The target is a putative pre-16S rRNA nuclease from Candidatus Dependentiae, and the starting binder is a nanobody of 118 residues. Both chains are numbered sequentially, so the nanobody numbers follow no antibody scheme. Structures and outcomes alike are computed, and no experiment has confirmed any of them.

Target sequence: MRIMALDLGDAWVGTALTDQLRFFVKPYKTVAAADLEIFLTQALVQEKVSEVVVGYPKTMQGTESDQTRLVVATKERLQDMFPLIKWVLWDERLTSKQAQKIRSPKNKEEKLAQHSIAAAIILESYLPFSNQSIS

Starting binder sequence: QVQLVESGGGLVQPGGSLRLSCVASGFTSSKFATNWFRQAPGKEREFVAGVFLNPNFQYYADSVKGRFTVSRDDAKNTVYLQMNSLKPEDTGVYYCKRVPIGPDPSLWGQGTQVTVSS

Structure prediction before any mutation:
Amino acid sequence: MRIMALDLGDAWVGTALTDQLRFFVKPYKTVAAADLEIFLTQALVQEKVSEVVVGYPKTMQGTESDQTRLVVATKERLQDMFPLIKWVLWDERLTSKQAQKIRSPKNKEEKLAQHSIAAAIILESYLPFSNQSIS
Amino acid sequence: QVQLVESGGGLVQPGGSLRLSCVASGFTSSKFATNWFRQAPGKEREFVAGVFLNPNFQYYADSVKGRFTVSRDDAKNTVYLQMNSLKPEDTGVYYCKRVPIGPDPSLWGQGTQVTVSS
Repeated sequence: MRIMALDLGDAWVGTALTDQLRFFVKPYKTVAAADLEIFLTQALVQEKVSEVVVGYPKTMQGTESDQTRLVVATKERLQDMFPLIKWVLWDERLTSKQAQKIRSPKNKEEKLAQHSIAAAIILESYLPFSNQSIS
Repeated sequence: QVQLVESGGGLVQPGGSLRLSCVASGFTSSKFATNWFRQAPGKEREFVAGVFLNPNFQYYADSVKGRFTVSRDDAKNTVYLQMNSLKPEDTGVYYCKRVPIGPDPSLWGQGTQVTVSS
């Protein structure tokens, strides 16, 4: 079954998926933050996801910001809603070099796509640890 | 105010059936997931079954698949758990939990006792 990654933003959530064998990562979709729960209701089943990795932002000193607390609260609500899914927080500082540096967006569609690319970078960084850090 | 009330528990012989109800009142939004949990004496609360925001999406723990069915009746604001082929291992207090979209807290019912004994 696939792993999904989430890049939680204030307005937008980027998503990415592995393939069925968990060898490759692709950007998937960017969705409005207000629609995240409804989106996941369908996507987790349709894409046969068993594990979701949520990017976990910290300051460069490793402390929690307001955004960090919002991400943790959101992950806890999603875990309550989808209790059969394995939910993992993953440190985004290791991935932060990152969607913005890959390419400047030329328009709104490319700016939105940066969110799904950021989620893919999170998932690529997590994937080598998925068999060890999951439990 | 807002409440979840479970009912339909009782004493039943192995192989028997029970139907639990989770009735919600005082809620103003219809956008919830509803999950059933159970707790056996001396054990932690465990997930049993859930019906998500889309009523066609239902999830079951492996231990109850094929024996239990979750359903909902939105007109009555009620979620049901049909429990068939009951085993002594199914004994416990059954709780429903409603998980709203957004920042509002999840809400638990008070529980209903199910006892399966010969």

In the predicted complex, the nanobody sits across two target helices and the loop after the second. From its first binding loop (CDR1), the Asn35 side chain hydrogen-bonds to the backbone of the target's Asp80 and packs against the target's Pro83. In CDR2, Phe52 rests on the target's Thr41, Met81 and Phe82, Leu53 on its Glu37 and Ile38, Phe57 on its Thr41 and Gln42, and Tyr59 on its Leu84. CDR3 brings Lys97, in a salt bridge with the target's Asp80, then Val99 against its Asp80 and Met81, Ile101 against its Glu37 and Ile38, and Gly102, whose backbone hydrogen-bonds to its Arg77. Framework residue Phe47 covers the target's Pro83 and Leu84. This design is the first parent. Each mutant is compared with the current parent and replaces it only if it is predicted to do better.

Swapping in F57Y + I101L is predicted to leave a much weaker binder of the target. In the parent, Phe57 lies on the target's Thr41 and Gln42, and Ile101 on its Glu37 and Ile38. The model settles on no reliable pose for the mutant, so the new contacts can't be read. Both edits are mild, and the old contacts don't explain so large a drop. The parent stays.

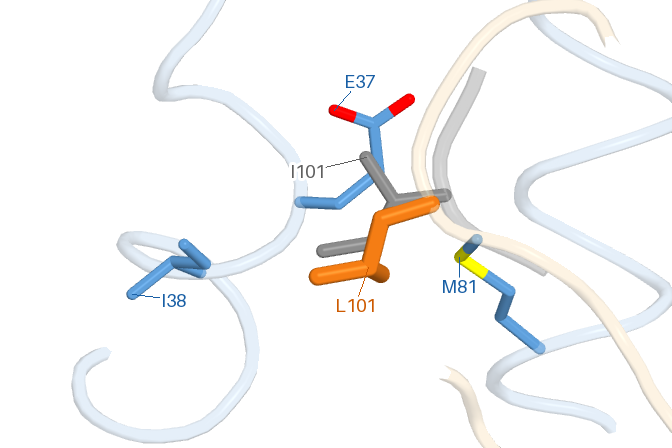
Close-up of I101L near the target's Glu37, Ile38 and Met81, with the old side chain gray, the new one orange and the target's residues blue. In every panel, a dashed line is a polar contact in that particular model; the text follows the consensus of the predictions, so the two can differ.

With K31R + I101S + P103G, the binder appears, by prediction, to bind the target less tightly. Lys31 has no steady contact in the parent and Pro103 only grazes the target's Arg77, while Ile101 packs on the target's Glu37 and Ile38. Serine is small and polar, so it probably gives up greasy contact with Ile38, though the blame can't be assigned among three edits without a dependable pose. The parent is unchanged.

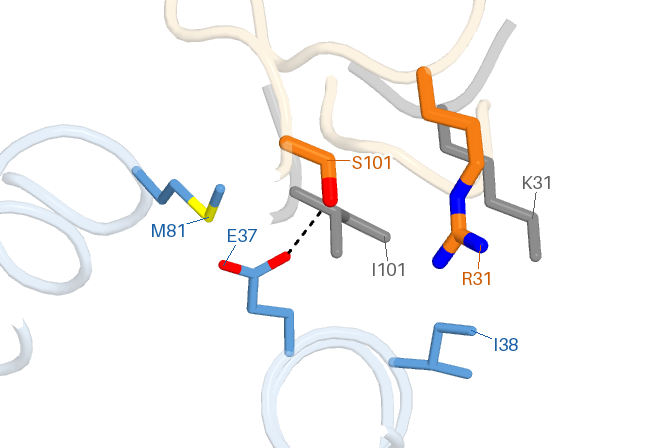
Close-up of I101S and K31R, with the target's Glu37, Ile38 and Met81.

F52N + Y59E + V99E, and the consequence for complex formation with the target: a large predicted loss. Phe52 and Tyr59 are aromatic residues resting on the target's Thr41, Met81 and Phe82, and on its Leu84. Val99 touches the target's Asp80 and Met81. The mutant has no trustworthy pose, but V99E would likely set a negative charge near the negative Asp80, and the other two edits put polar groups where rings had packed. None of the three is kept.

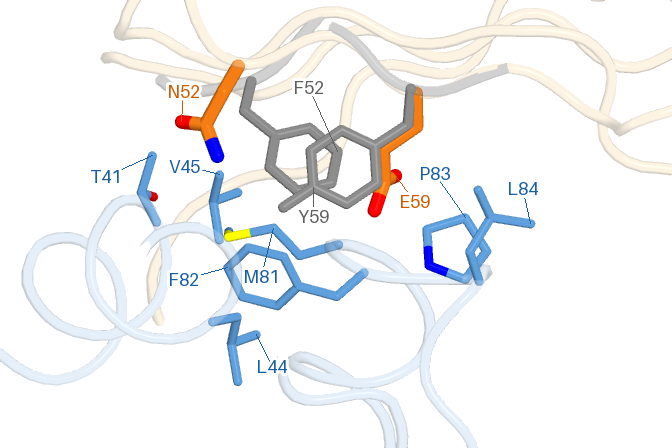
Close-up of F52N and Y59E laid onto the earlier design's pose, with the target's Thr41, Leu44, Val45, Met81, Phe82, Pro83 and Leu84.

Swapping in A33V + V99Y is predicted to leave a stronger binder of the target. Ala33 only grazes the target's Met81, and Val33 packs on it. Val99 packs on the target's Asp80 and Met81; Tyr99 keeps both contacts and adds hydrogen bonds to Asp80's side chain and backbone. A tyrosine can pack and hydrogen-bond at once, which probably suits this spot, though the two edits aren't separated. Nearby, Phe52 and Phe57 now reach the target's Val45, while Phe57 leaves Thr41 and Asn35 leaves Pro83. Both edits carry forward in the new parent.

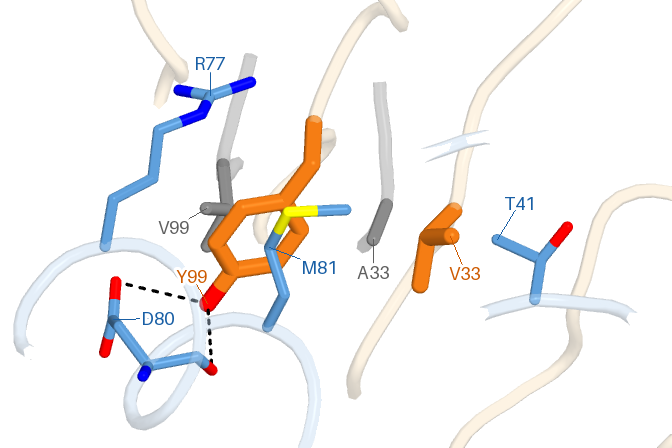
Close-up of V99Y and A33V, with the target's Thr41, Arg77, Asp80 and Met81.

With V33M + Y59L + Y99W, the binder appears, by prediction, to bind the target far less tightly. The parent's Val33 packs on the target's Met81, Tyr59 on its Leu84, and Tyr99 both packs on and hydrogen-bonds to its Asp80. No clear pose emerges for the mutant. Tryptophan is aromatic but lacks tyrosine's hydroxyl, so some of the bonding to Asp80 may be lost; the other edits could matter as much. The parent holds.

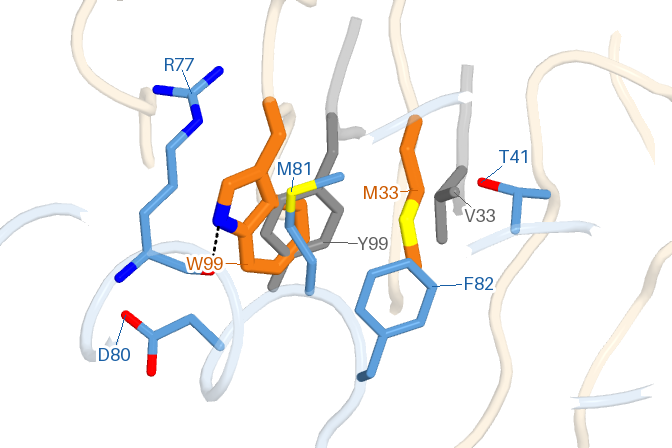
Close-up of Y99W and V33M, with the target's Thr41, Arg77, Asp80, Met81 and Phe82.

K31F + N35V + F52H, and the consequence for complex formation with the target: a large predicted loss. Lys31 merely brushes the target's Ile38. Asn35's side chain hydrogen-bonds to the backbone of the target's Asp80 and Met81, and Phe52 packs on its Thr41, Val45 and Phe82. The mutant's pose is too uncertain to read, but valine's side chain cannot hydrogen-bond, so N35V must give up that link. How much each edit costs is unknown, and all three are dropped.

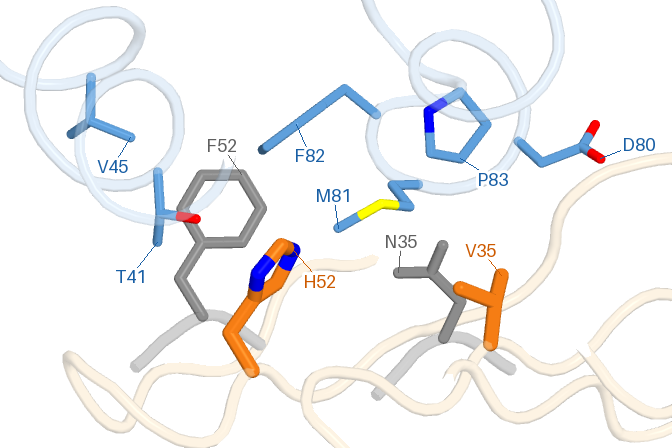
Close-up of F52H and N35V, with the target's Thr41, Val45, Asp80, Met81, Phe82 and Pro83.

Swapping in F52I + F57Y + Y99D is predicted to leave a much weaker binder of the target. Phe52 packs on the target's Thr41, Val45 and Phe82, Phe57 on its Gln42 and Val45, and Tyr99 on its Asp80 and Met81, with hydrogen bonds to Asp80. Again there is no reliable pose. Y99D likely brings a negative charge towards Asp80, which would repel it, but the edits aren't tested apart. The parent stands.

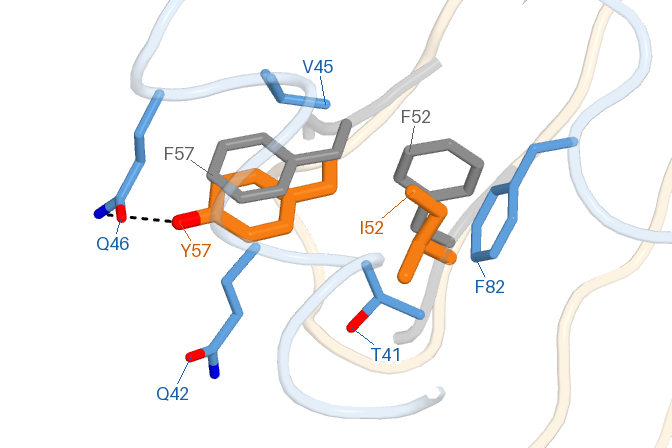
Close-up of F57Y and F52I, with the target's Thr41, Gln42, Val45, Gln46 and Phe82.

With N56G + G102R, the binder appears, by prediction, to bind the target less tightly. Residue 56 has no steady contact before or after. In the parent, Gly102's backbone hydrogen-bonds to the target's Glu37; Arg102 only skims Glu37 and Arg77, and Phe52 loses its packing on Val45. Arginine could in principle pair with the negative Glu37, yet no such pairing appears here. Neither edit is kept.

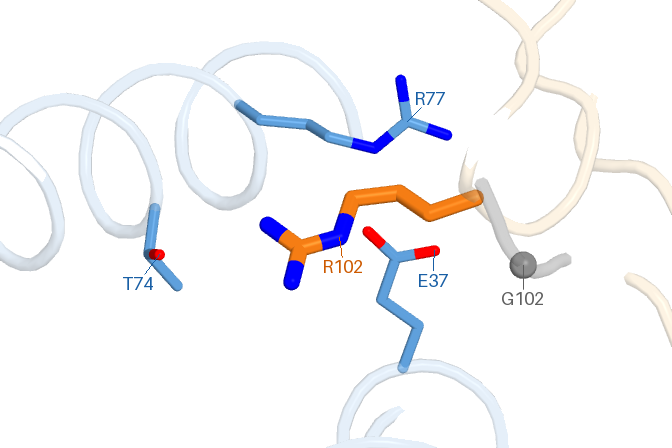
Close-up of G102R, with the target's Glu37, Thr74 and Arg77.

P55I + F57Y + G102R, and the consequence for complex formation with the target: a large predicted gain. Pro55 has no steady contact, whereas Ile55 packs on the target's Gln42. Tyr57 keeps Phe57's hold on Val45 but leaves Gln42. Gly102's backbone bond to Glu37 gives way to a hydrogen bond from Arg102's side chain to the backbone of the target's Ala33. The whole pose shifts: Phe32 now packs on Glu37, Ile38 and Thr41, while Leu53 leaves Ile38 and Ile101 leaves Glu37. The added contact from Phe32 may help, but the gain belongs to the set, not to one edit. All three join the parent.

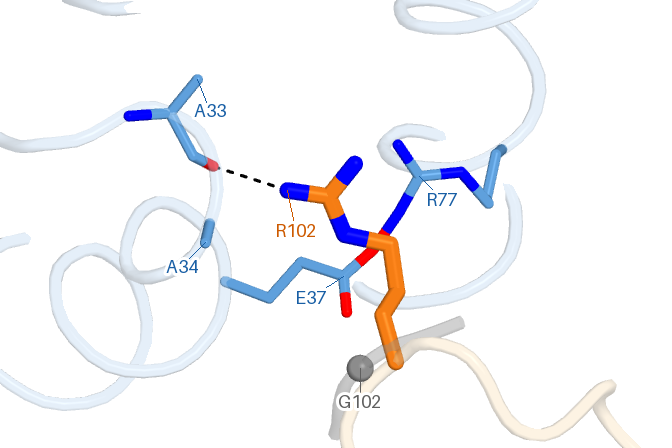
Close-up of G102R, with the target's Ala33, Ala34, Glu37 and Arg77.

Swapping in F32N + Y57L + K97Y is predicted to leave a much weaker binder of the target. Phe32 spans the target's Glu37, Ile38, Thr41 and Met81, Tyr57 packs on its Val45, and Lys97 forms the salt bridge with its Asp80. The mutant yields no dependable pose. Tyrosine carries no positive charge, so K97Y removes the salt bridge, and F32N removes a broad ring; either could weigh heavily. The parent is unchanged.

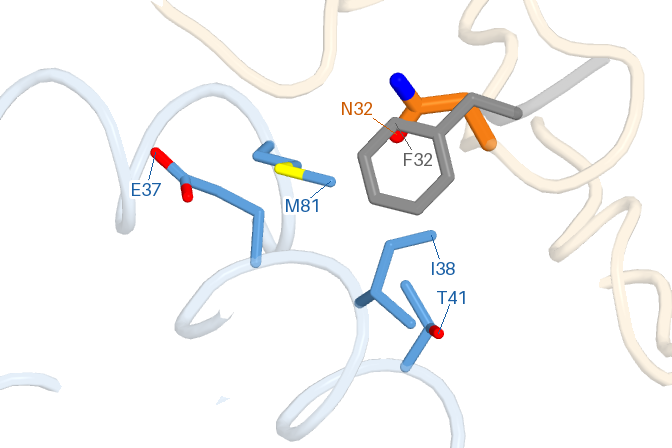
Close-up of F32N, with the target's Glu37, Ile38, Thr41 and Met81.

With Y57E + K97H + I101T, the binder appears, by prediction, to bind the target far less tightly. This time the contacts are visible, and all three new residues lack a steady one. Gone are Tyr57's packing on the target's Val45, Lys97's salt bridge with its Asp80 and Ile101's packing on its Ile38. Tyr99 also loses its hydrogen bond to the Asp80 side chain. Losing so many contacts together plausibly explains the drop. The edits are discarded.

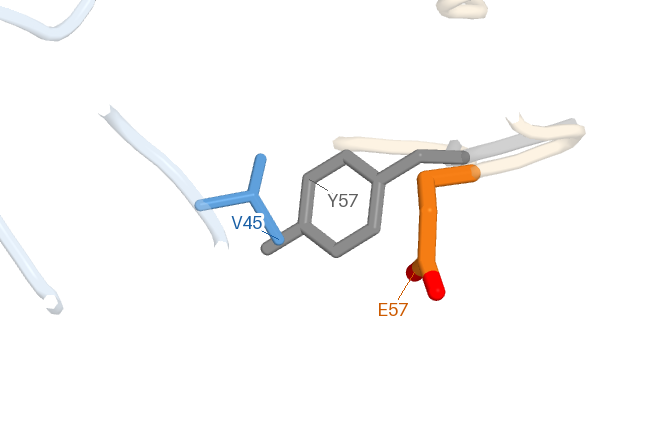
Close-up of Y57E beside the target's Val45.

N54M + I55T + Y99K, and the consequence for complex formation with the target: a large predicted loss. Asn54 hydrogen-bonds to the target's Thr41, Ile55 packs on its Gln42, and Tyr99 packs on and bonds to its Asp80. The mutant has no clear pose. Lysine's positive charge might seem to suit Asp80, but it lacks tyrosine's ring, which may matter against Met81. The parent stays.

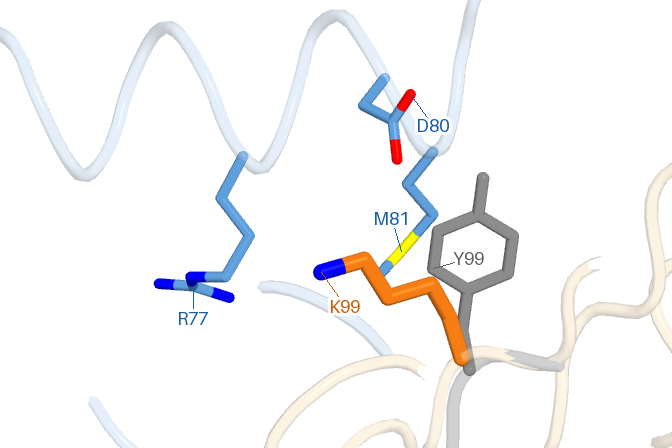
Close-up of Y99K laid onto the earlier design's pose, with the target's Arg77, Asp80 and Met81.

Swapping in F32H + N54K + R102M is predicted to leave a weaker binder of the target. His32 keeps only Ile38 of Phe32's four target contacts. Lys54 loses the bond to Thr41 and grazes Ile38 and Gln42. Met102 packs on Arg77 but gives up the bond to Ala33's backbone. Lys97 gains packing on Asp80, while Ile101 leaves Ile38. The shrunken contact at position 32 is a likely part of the cost. The parent holds.

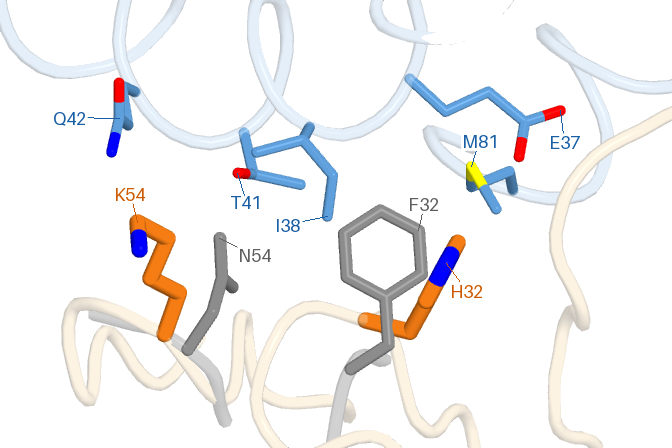
Close-up of F32H and N54K, with the target's Glu37, Ile38, Thr41, Gln42 and Met81.

With N54L + P100N + R102N, the binder appears, by prediction, to bind the target less tightly. Leu54 trades the hydrogen bond with the target's Thr41 for packing on its Ile38. Asn100 still only grazes the target, now at Arg77 as well as Glu37. Asn102 has no steady contact, perhaps because it is shorter than arginine, so the bond to Ala33's backbone is lost. Nothing carries forward.

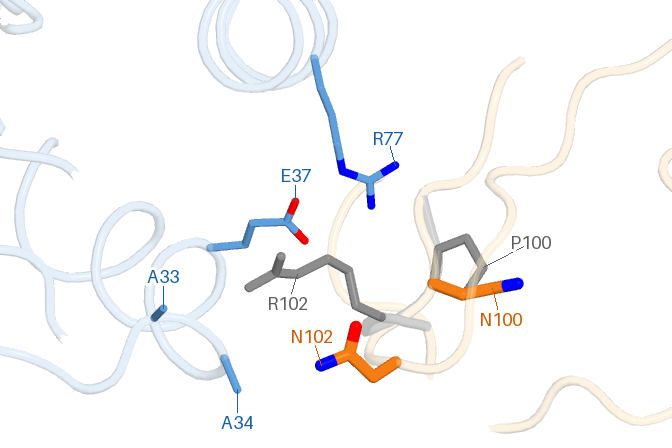
Close-up of R102N and P100N, with the target's Ala33, Ala34, Glu37 and Arg77.

I55T + Y57H + Y99L, and the consequence for complex formation with the target: a large predicted loss. Leu99 still packs on the target's Asp80 and Met81 but cannot hydrogen-bond, so both links to Asp80 vanish. Thr55 only skims Thr41 and Gln42, while His57 keeps Val45. New contacts appear, including a salt bridge from Arg102 to Glu37, yet they don't rescue the prediction. The lost bonds at Asp80 are a plausible cause, though not an isolated one. The parent remains.

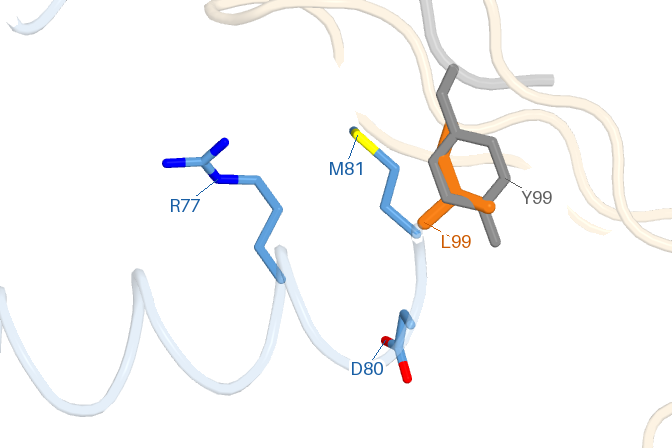
Close-up of Y99L, with the target's Arg77, Asp80 and Met81.

The best design is therefore the parent that carries A33V, V99Y, P55I, F57Y and G102R, predicted to bind far better than the start.

Final binder sequence: QVQLVESGGGLVQPGGSLRLSCVASGFTSSKFVTNWFRQAPGKEREFVAGVFLNINYQYYADSVKGRFTVSRDDAKNTVYLQMNSLKPEDTGVYYCKRYPIRPDPSLWGQGTQVTVSS

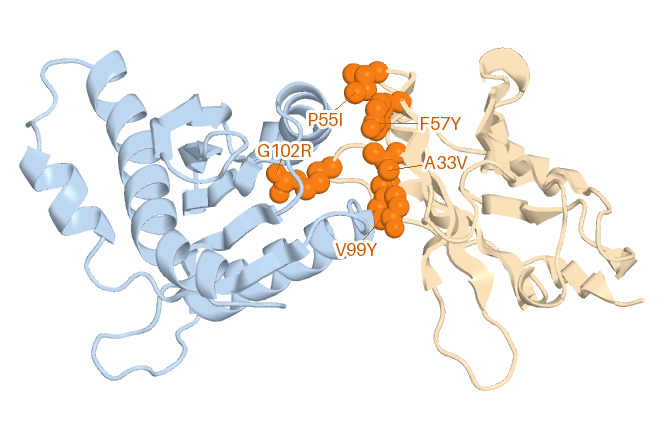
The whole final complex, with the target pale blue, the binder pale orange and the side chains that differ from the start as orange spheres.

What does this target want from a binder? The predictions favor a polar and charged grip on its Asp80, surrounded by greasy and aromatic contact. Position 99 is the most thoroughly tested: tyrosine, which packs and hydrogen-bonds, is favored, while every mutant with Glu, Asp, Trp, Lys or Leu there does worse. Position 97 favors lysine for its salt bridge, and position 35 favors asparagine for its bonds to the target's backbone.

Around that grip, phenylalanine is favored at 52 and 32, where every replacement tried comes with a loss. Position 59 favors tyrosine against Leu84, and 101 favors isoleucine; even leucine there comes with a loss, though alongside F57Y. Valine at 33 suits Met81, and at 54 asparagine's bond to Thr41 looks worth keeping.

Some lessons depend on company. F57Y sits in two losing mutants and one winner, and G102R in one of each, so their value seems tied to the surrounding edits and the pose. Ile55 arrives with that same winning set, and both mutants that change it to threonine do worse.

The things to avoid are negative charge near Asp80, small or polar replacements for the packing residues, and the loss of several anchors at once. Since edits almost always came in groups, these are leanings rather than rules, and Phe47 and Leu53 were never varied.